# Reshaping a nanobody against a Curtobacterium lipoprotein

The target is an LppP/LprE family lipoprotein from an unclassified Curtobacterium, or possibly one domain of it: MPAPSGLPEARWDASHATTTIFDPCAALSSVVVPIEGATASSPYAILLFHDGRYLGTATKEQYGFFPQTSRTSDATIAVTYTYPRAGETDAAASGRSEATFTWDASAGRVVMRGDVPPQG

The starting binder is a 122-residue nanobody: QVQLQESGGGLVQPGGSLRLSCSASGSISSAIALGWYRQALGKQRELVANIFSNGRTNYIDSVKGRFTISRDNAKNMVYLQMNSLKPEDTAVYFCNAIGLLLSKSPPADEYWGQGTQVTVSS

The site spans target strands and loops. The binder's CDR1 meets target Ala14 and Leu47, CDR2 gathers around target Thr19 and Phe22, and CDR3 reaches target Pro8, Phe49, Arg53 and Tyr54. The framework also touches target Pro24, Gly52 and Arg53.

All structures, and all verdicts on binding, are computed rather than measured. Numbering is sequential along each chain, not by an antibody scheme. Each mutant is built from and compared with the baseline, the best design so far.

## 1. I32G and L100I

Does this mutant bind better or worse than the baseline? Far worse, by prediction. Binder Ile32 originally rests against target Ala14 and Leu47, while binder Leu100 has no steady partner. The mutant cannot be placed reliably, so its contacts are unknown. Glycine may leave a hydrophobic gap, but neither substitution is isolated.

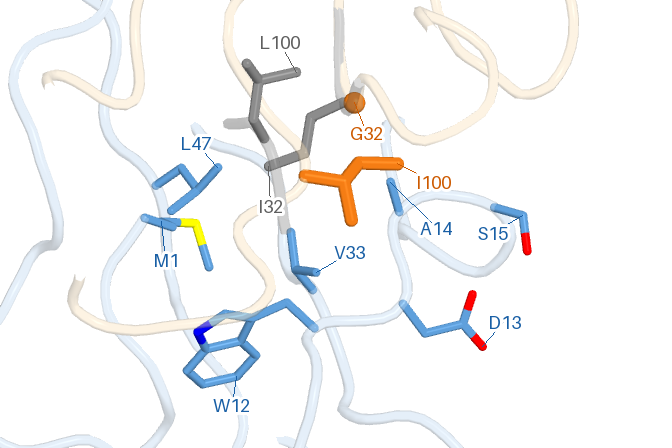
I32G and L100I on the earlier pose near target Trp12, Ala14, Val33 and Leu47, with old side chains gray, new ones orange and target residues blue. The close-ups each come from a single predicted structure, whose polar contacts are dashed; the text counts only contacts that most of the models share.

## 2. N50D and S103R

What do these substitutions do to binding? They are predicted to impair it severely. Binder Asp50 still lies against target Phe22. Binder Arg103, unlike the unengaged serine, hydrogen-bonds to the backbone of target Pro8, but binder Lys104 loses that proline. A negative charge beside an aromatic ring may cost more than the new bond returns.

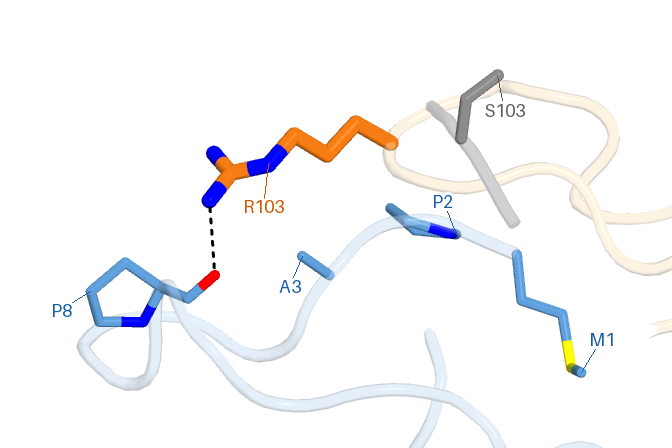
S103R near target Met1, Pro2, Ala3 and Pro8, with the old binder overlaid on the new pose.

## 3. L100I and L101I

What outcome should we expect from these CDR3 substitutions? Probably diminished binding. Binder residue 100 gains contact with target Trp12 and Ala14, and residue 101 grazes target Pro2 instead of Trp12. The pose shifts, and binder Lys104 leaves target Pro8. Isoleucine branches closer to the backbone than leucine, which may reshape the loop.

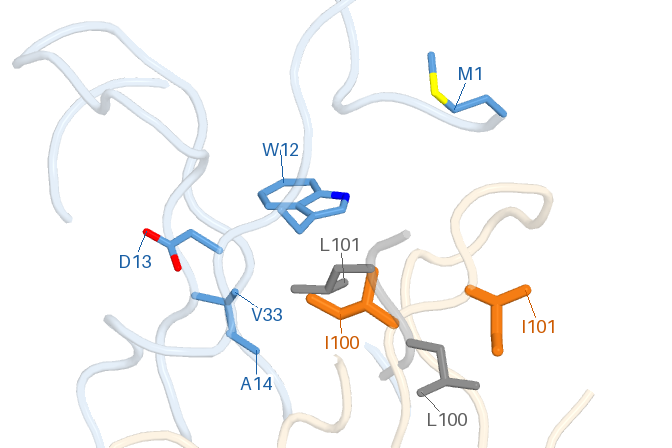
L100I and L101I near target Trp12, Asp13, Ala14 and Val33.

## 4. N58Y and D109G

Is this mutant a better or worse binder? Much worse; predicted binding drops sharply. Binder Tyr58 keeps the asparagine's contacts with target Phe22 and Pro24 and adds hydrogen bonds to Thr19. Despite new packing elsewhere, binder Arg56 loses its bonds to the target backbone and binder Asn50 leaves Phe22, suggesting that tyrosine crowds its neighbours. Binder residue 109 stays unengaged, though glycine could loosen CDR3.

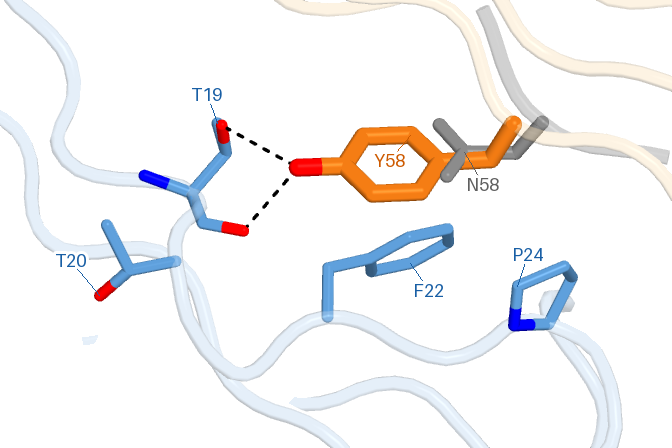
N58Y beside target Thr19, Thr20, Phe22 and Pro24.

## 5. S53Y and P107M

How does this pair affect binding? It greatly impairs modelled binding. In the baseline, binder Ser53 sits against target Ala14 and binder Pro107 has no lasting contact. No dependable pose emerges for the mutant. Tyrosine may be too large, or CDR3 may need proline's stiffness.

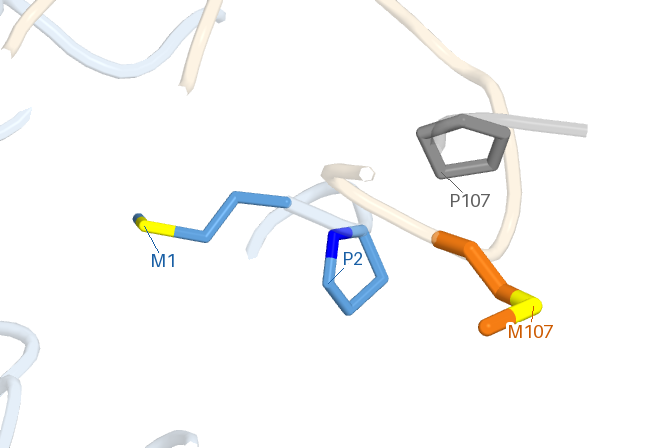
P107M on the earlier pose, near target Met1 and Pro2.

## 6. S53V

What is expected of S53V alone? Probably weaker binding. Valine keeps serine's contact with target Ala14 and adds target Ser15, while binder Lys104 loses target Pro8. Touching more residues need not help: this position seems to prefer a small or polar side chain.

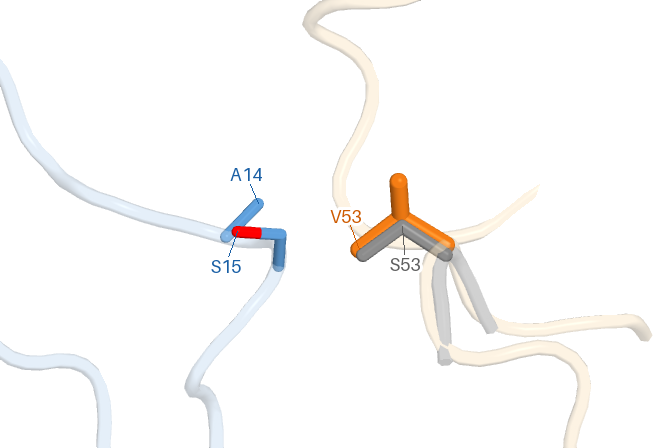
S53V beside target Ala14 and Ser15.

## 7. F52Q and K104L

Does binding rise or fall in this mutant? It is predicted to fall. Binder Phe52 covers target Thr19, Phe22 and Val31; glutamine adds a hydrogen bond to Thr19 but gives up Val31. Binder residue 104 moves from target Pro8 to Ala10, and the shifted pose trades other contacts too. Losing an aromatic ring on a hydrophobic patch is a plausible cause, though it is not isolated.

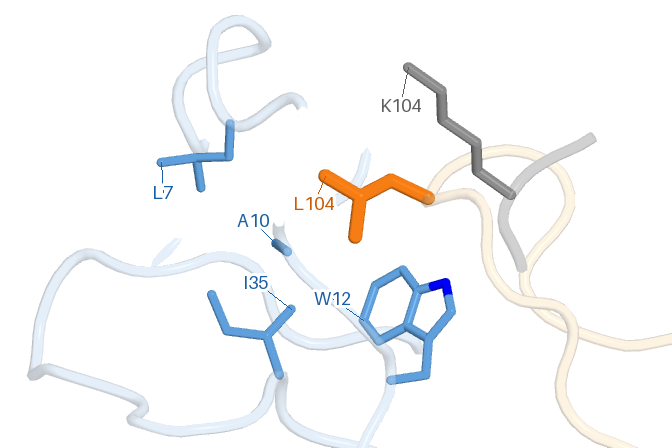
K104L near target Leu7, Ala10, Trp12 and Ile35, with the old binder overlaid on the new pose.

## 8. I32L and R56N

What does this pair do to binding? It enhances predicted binding, and both substitutions enter the baseline. Binder Leu32 keeps target Ala14 and exchanges target Leu47 for Val33. Binder Asn56 hydrogen-bonds to target Thr19, replacing arginine's bonds to the Thr19 and Phe22 backbone.

Either residue may fit more comfortably. The gain comes even though binder Lys104 loses target Pro8, and binder Glu110 and Trp112 lose target Arg53.

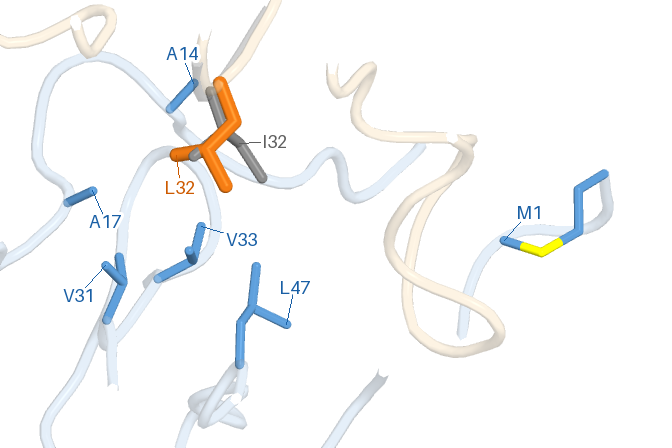
I32L among target Ala14, Val31, Val33 and Leu47.

## 9. N50D and S103E

What is the likely result of adding these two acids? Probably diminished binding. Binder residue 50 stays against target Phe22, and binder Glu103 loses serine's faint touch on target Trp12. The contacts explain little, but a second setback involving Asp50 suggests that charge is unwelcome there.

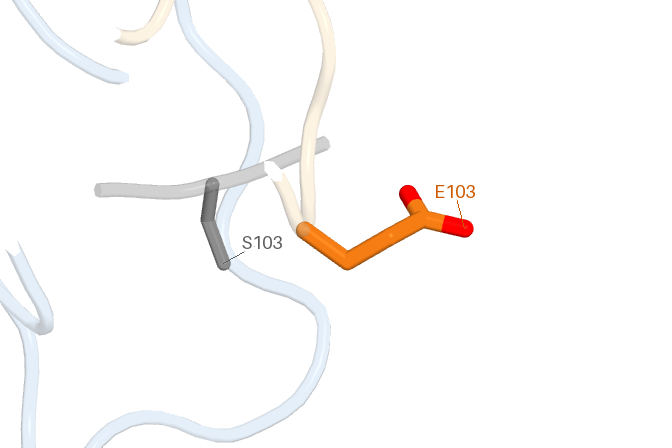
S103E with the old binder overlaid on the new pose and no target residue close enough to draw.

## 10. N58S and S103D

Would this mutant bind better or worse? Worse; computed binding drops. Binder Ser58 retains target Phe22 and Pro24, while binder residue 103 no longer brushes target Trp12. Serine may fill the space less well than asparagine, though the contacts do not settle it.

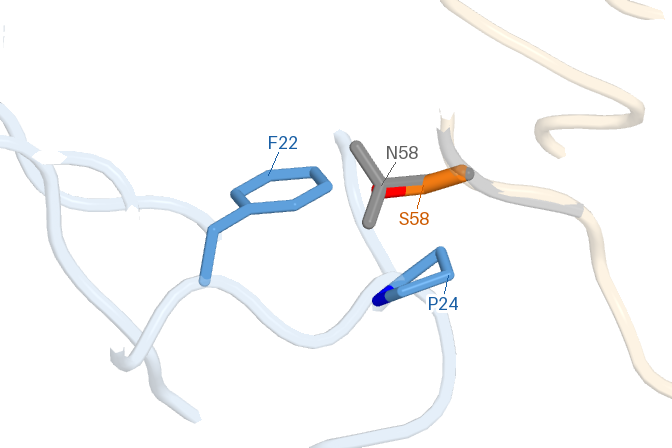
N58S beside target Phe22 and Pro24.

## 11. N58T and P107M

How does binding respond to these substitutions? It weakens in the prediction. Binder Thr58 keeps target Phe22 and Pro24. In this baseline, binder Pro107 nestles against target Trp12 and Thr57, whereas methionine only skims target Tyr54. Binder Glu110 regains its salt bridge, but binder Leu32, Leu47 and Asn50 each lose packing. Proline may supply both contact and loop shape, although Thr58 could share the blame.

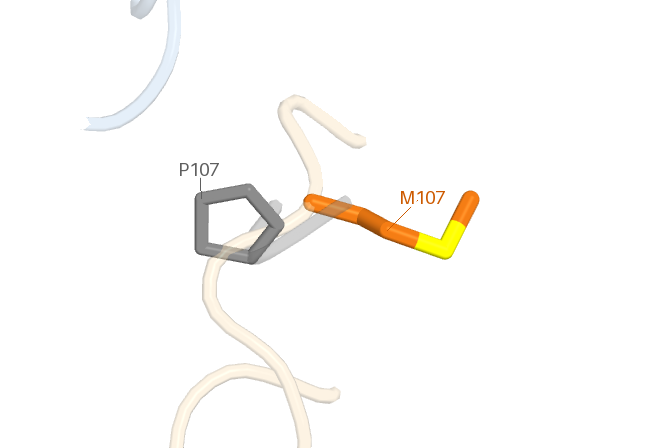
P107M with the old binder overlaid on the new pose and no target residue within drawing range.

## 12. F52N and S53L

What should we expect from these adjacent substitutions? Probably much weaker binding. In the baseline, binder Phe52 lies on target Thr19, Phe22 and Val31, and binder Ser53 on target Ala14. The mutant has no trustworthy placement. Removing the ring while enlarging its neighbour plausibly spoils the fit of CDR2.

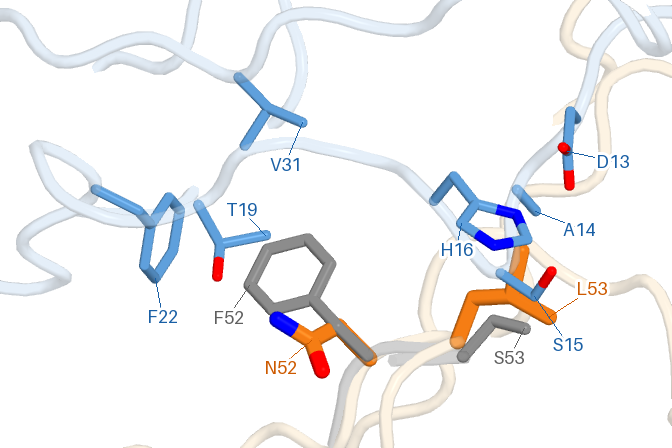
F52N and S53L on the earlier pose, near target Ala14, Ser15, Thr19, Phe22 and Val31.

## 13. S53V and Y59F

Is binding better or worse with this pair? Worse, as modelled. Binder Val53 again adds target Ser15 to Ala14, and binder residue 59 only grazes target Pro24 with or without its hydroxyl. Binder Pro107 loses target Thr57. Valine is the likelier cause, since it is unfavorable alone in mutant 6.

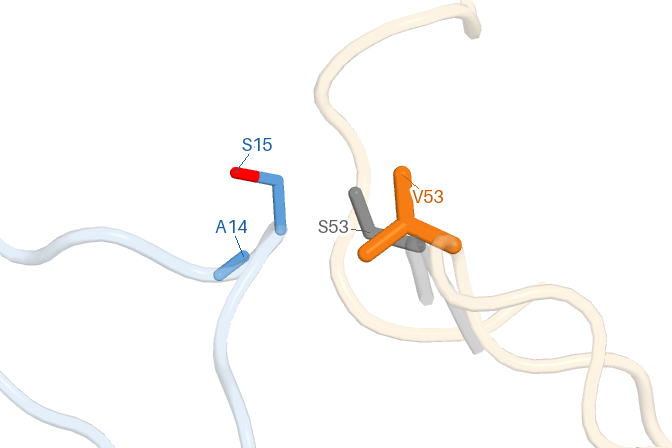
S53V next to target Ala14 and Ser15.

## 14. I98L

What does I98L do to binding? It is predicted to enhance it, and Leu98 joins the baseline. Both isomers lie against target Phe49 and Tyr54. With the partners unchanged, the inference is that leucine's shape suits these aromatic rings better.

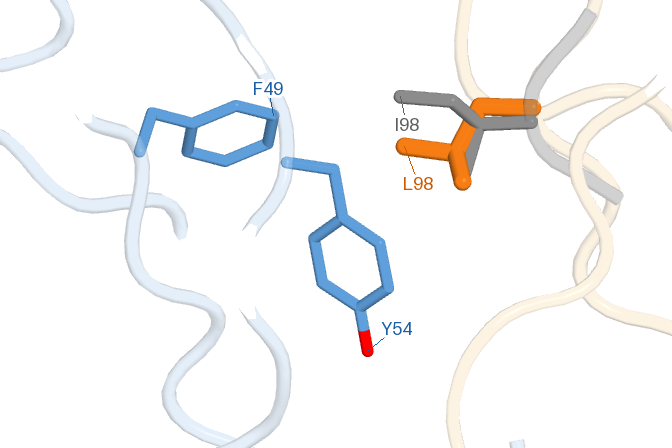
I98L beside target Phe49 and Tyr54.

## 15. S103D

What is the expected outcome of S103D alone? Probably unchanged binding, so the baseline keeps serine. Binder Ser103 only brushes target Met1, Pro2 and Ala3, and aspartate has no steady contact, so little seems at stake. This points to N58S as the problem in mutant 10, although that baseline differs.

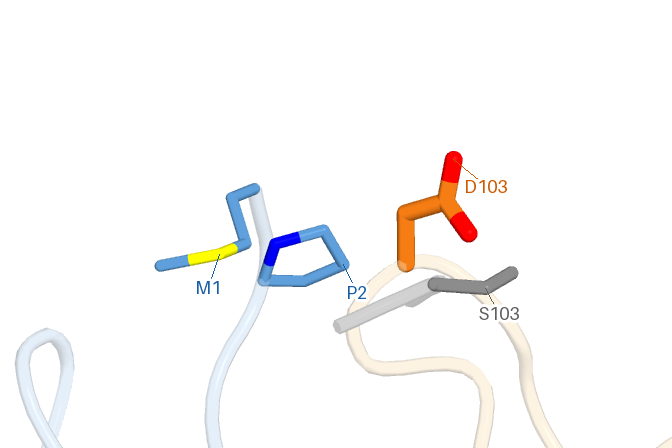
S103D near target Met1 and Pro2.

## 16. N50Y and L102E

Does this mutant bind more or less strongly? Less strongly, by prediction. Binder Tyr50 meets target Phe22 as asparagine does, while binder Glu102 loses leucine's packing on target Arg11 and forms no salt bridge. Opposite charges do not guarantee pairing. Either that lost contact or tyrosine's bulk could be responsible.

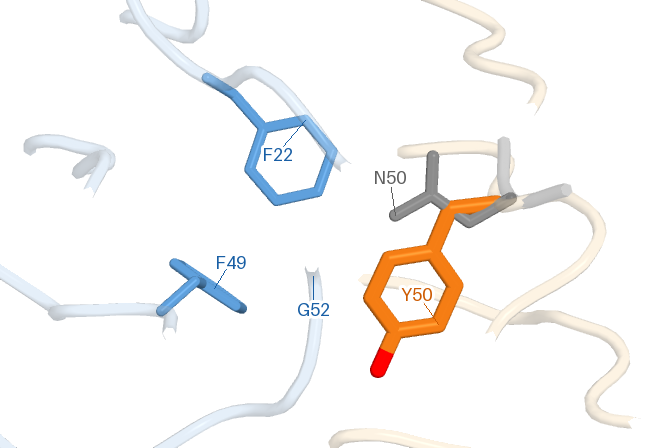
N50Y near target Phe22, Phe49 and Gly52.

## 17. N50D and L98E

What effect do these acidic substitutions have? They severely impair predicted binding. In the baseline, binder Asn50 meets target Phe22, and binder Leu98 meets target Phe49 and Tyr54. The mutant's pose is too uncertain to read, but stripping water from carboxylates to press them against aromatic rings would likely be costly.

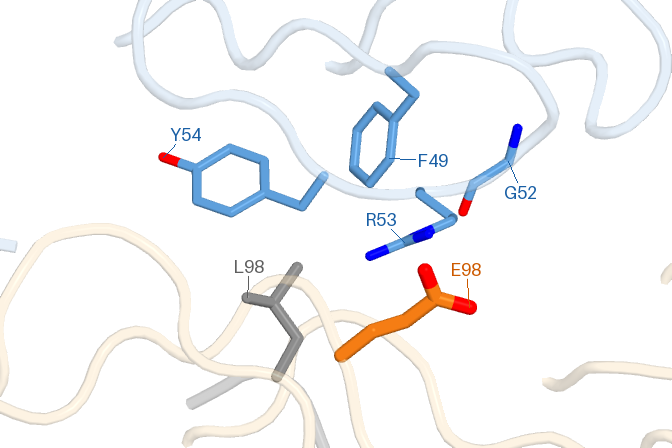
L98E near target Phe49, Gly52, Arg53 and Tyr54.

## 18. L102R and P106E

What outcome is expected from this pair? Probably improved binding, and both substitutions are kept. Binder Arg102 preserves leucine's packing on target Arg11 despite their like charges, and forms a backbone-to-backbone hydrogen bond with target Ala10. Binder Glu106 loses proline's slight touch on target Pro2.

Nearby, binder Lys104 pairs its backbone with that of target Pro8, and binder Pro107 gains target Ala45 and Leu47. The benefit may come from a better-seated CDR3, to which either substitution could contribute.

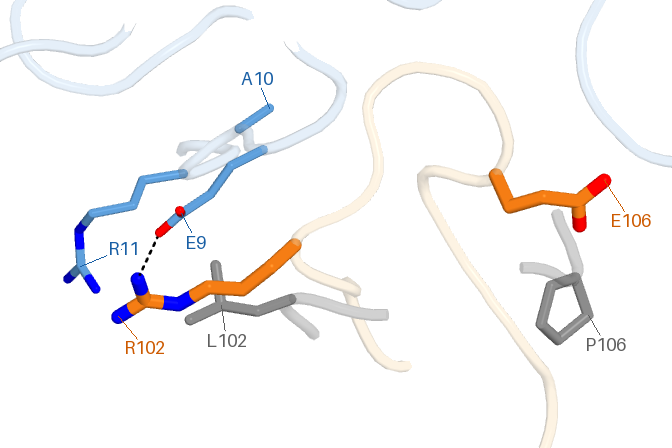
L102R and P106E with target Glu9, Ala10 and Arg11.

## The resulting design and its lessons

The best design carries I32L, R56N, I98L, L102R and P106E: QVQLQESGGGLVQPGGSLRLSCSASGSISSALALGWYRQALGKQRELVANIFSNGNTNYIDSVKGRFTISRDNAKNMVYLQMNSLKPEDTAVYFCNALGLLRSKSEPADEYWGQGTQVTVSS

It is predicted to bind far better than the starting nanobody, and its interface is modelled with confidence.

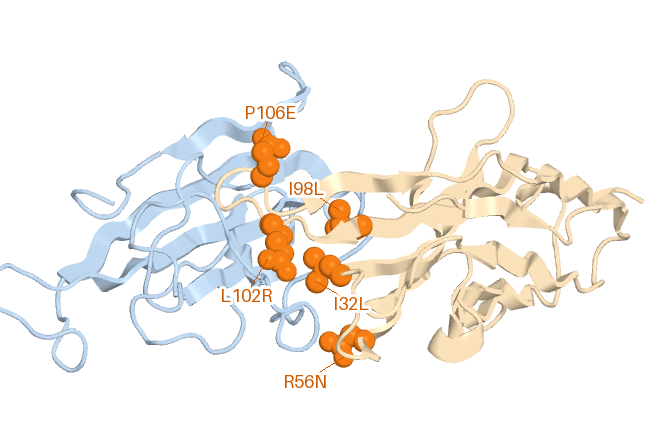
The whole final complex, with the target pale blue, the binder pale orange and side chains that differ from the start as orange spheres.

The predictions favor well-shaped hydrophobic side chains on the target's nonpolar patches: binder Leu32 on target Ala14 and Val33, binder Phe52 on target Phe22 and Val31, and binder Leu98 on target Phe49 and Tyr54. Of the retained substitutions, only I98L shows its benefit in isolation.

Around binder Phe52, they favor compact, neutral polar residues: Ser53, Asn50 and Asn58 for close packing, and Asn54 and Asn56 for hydrogen bonds to target Thr19. In CDR3, they favor a loop in which Arg102 and Lys104 bond to the target backbone and Pro107 rests on target Trp12, Ala45, Leu47 and Thr57. Binder Tyr37, Glu110 and Trp112 meet target Arg53, though alternatives there are untested.

The predictions argue against enlarging binder Ser53. More tentatively, because these substitutions come in pairs, they discourage glycine at binder position 32, acids at 50 or 98, polar replacements for Phe52, and giving up Asn58 or Pro107.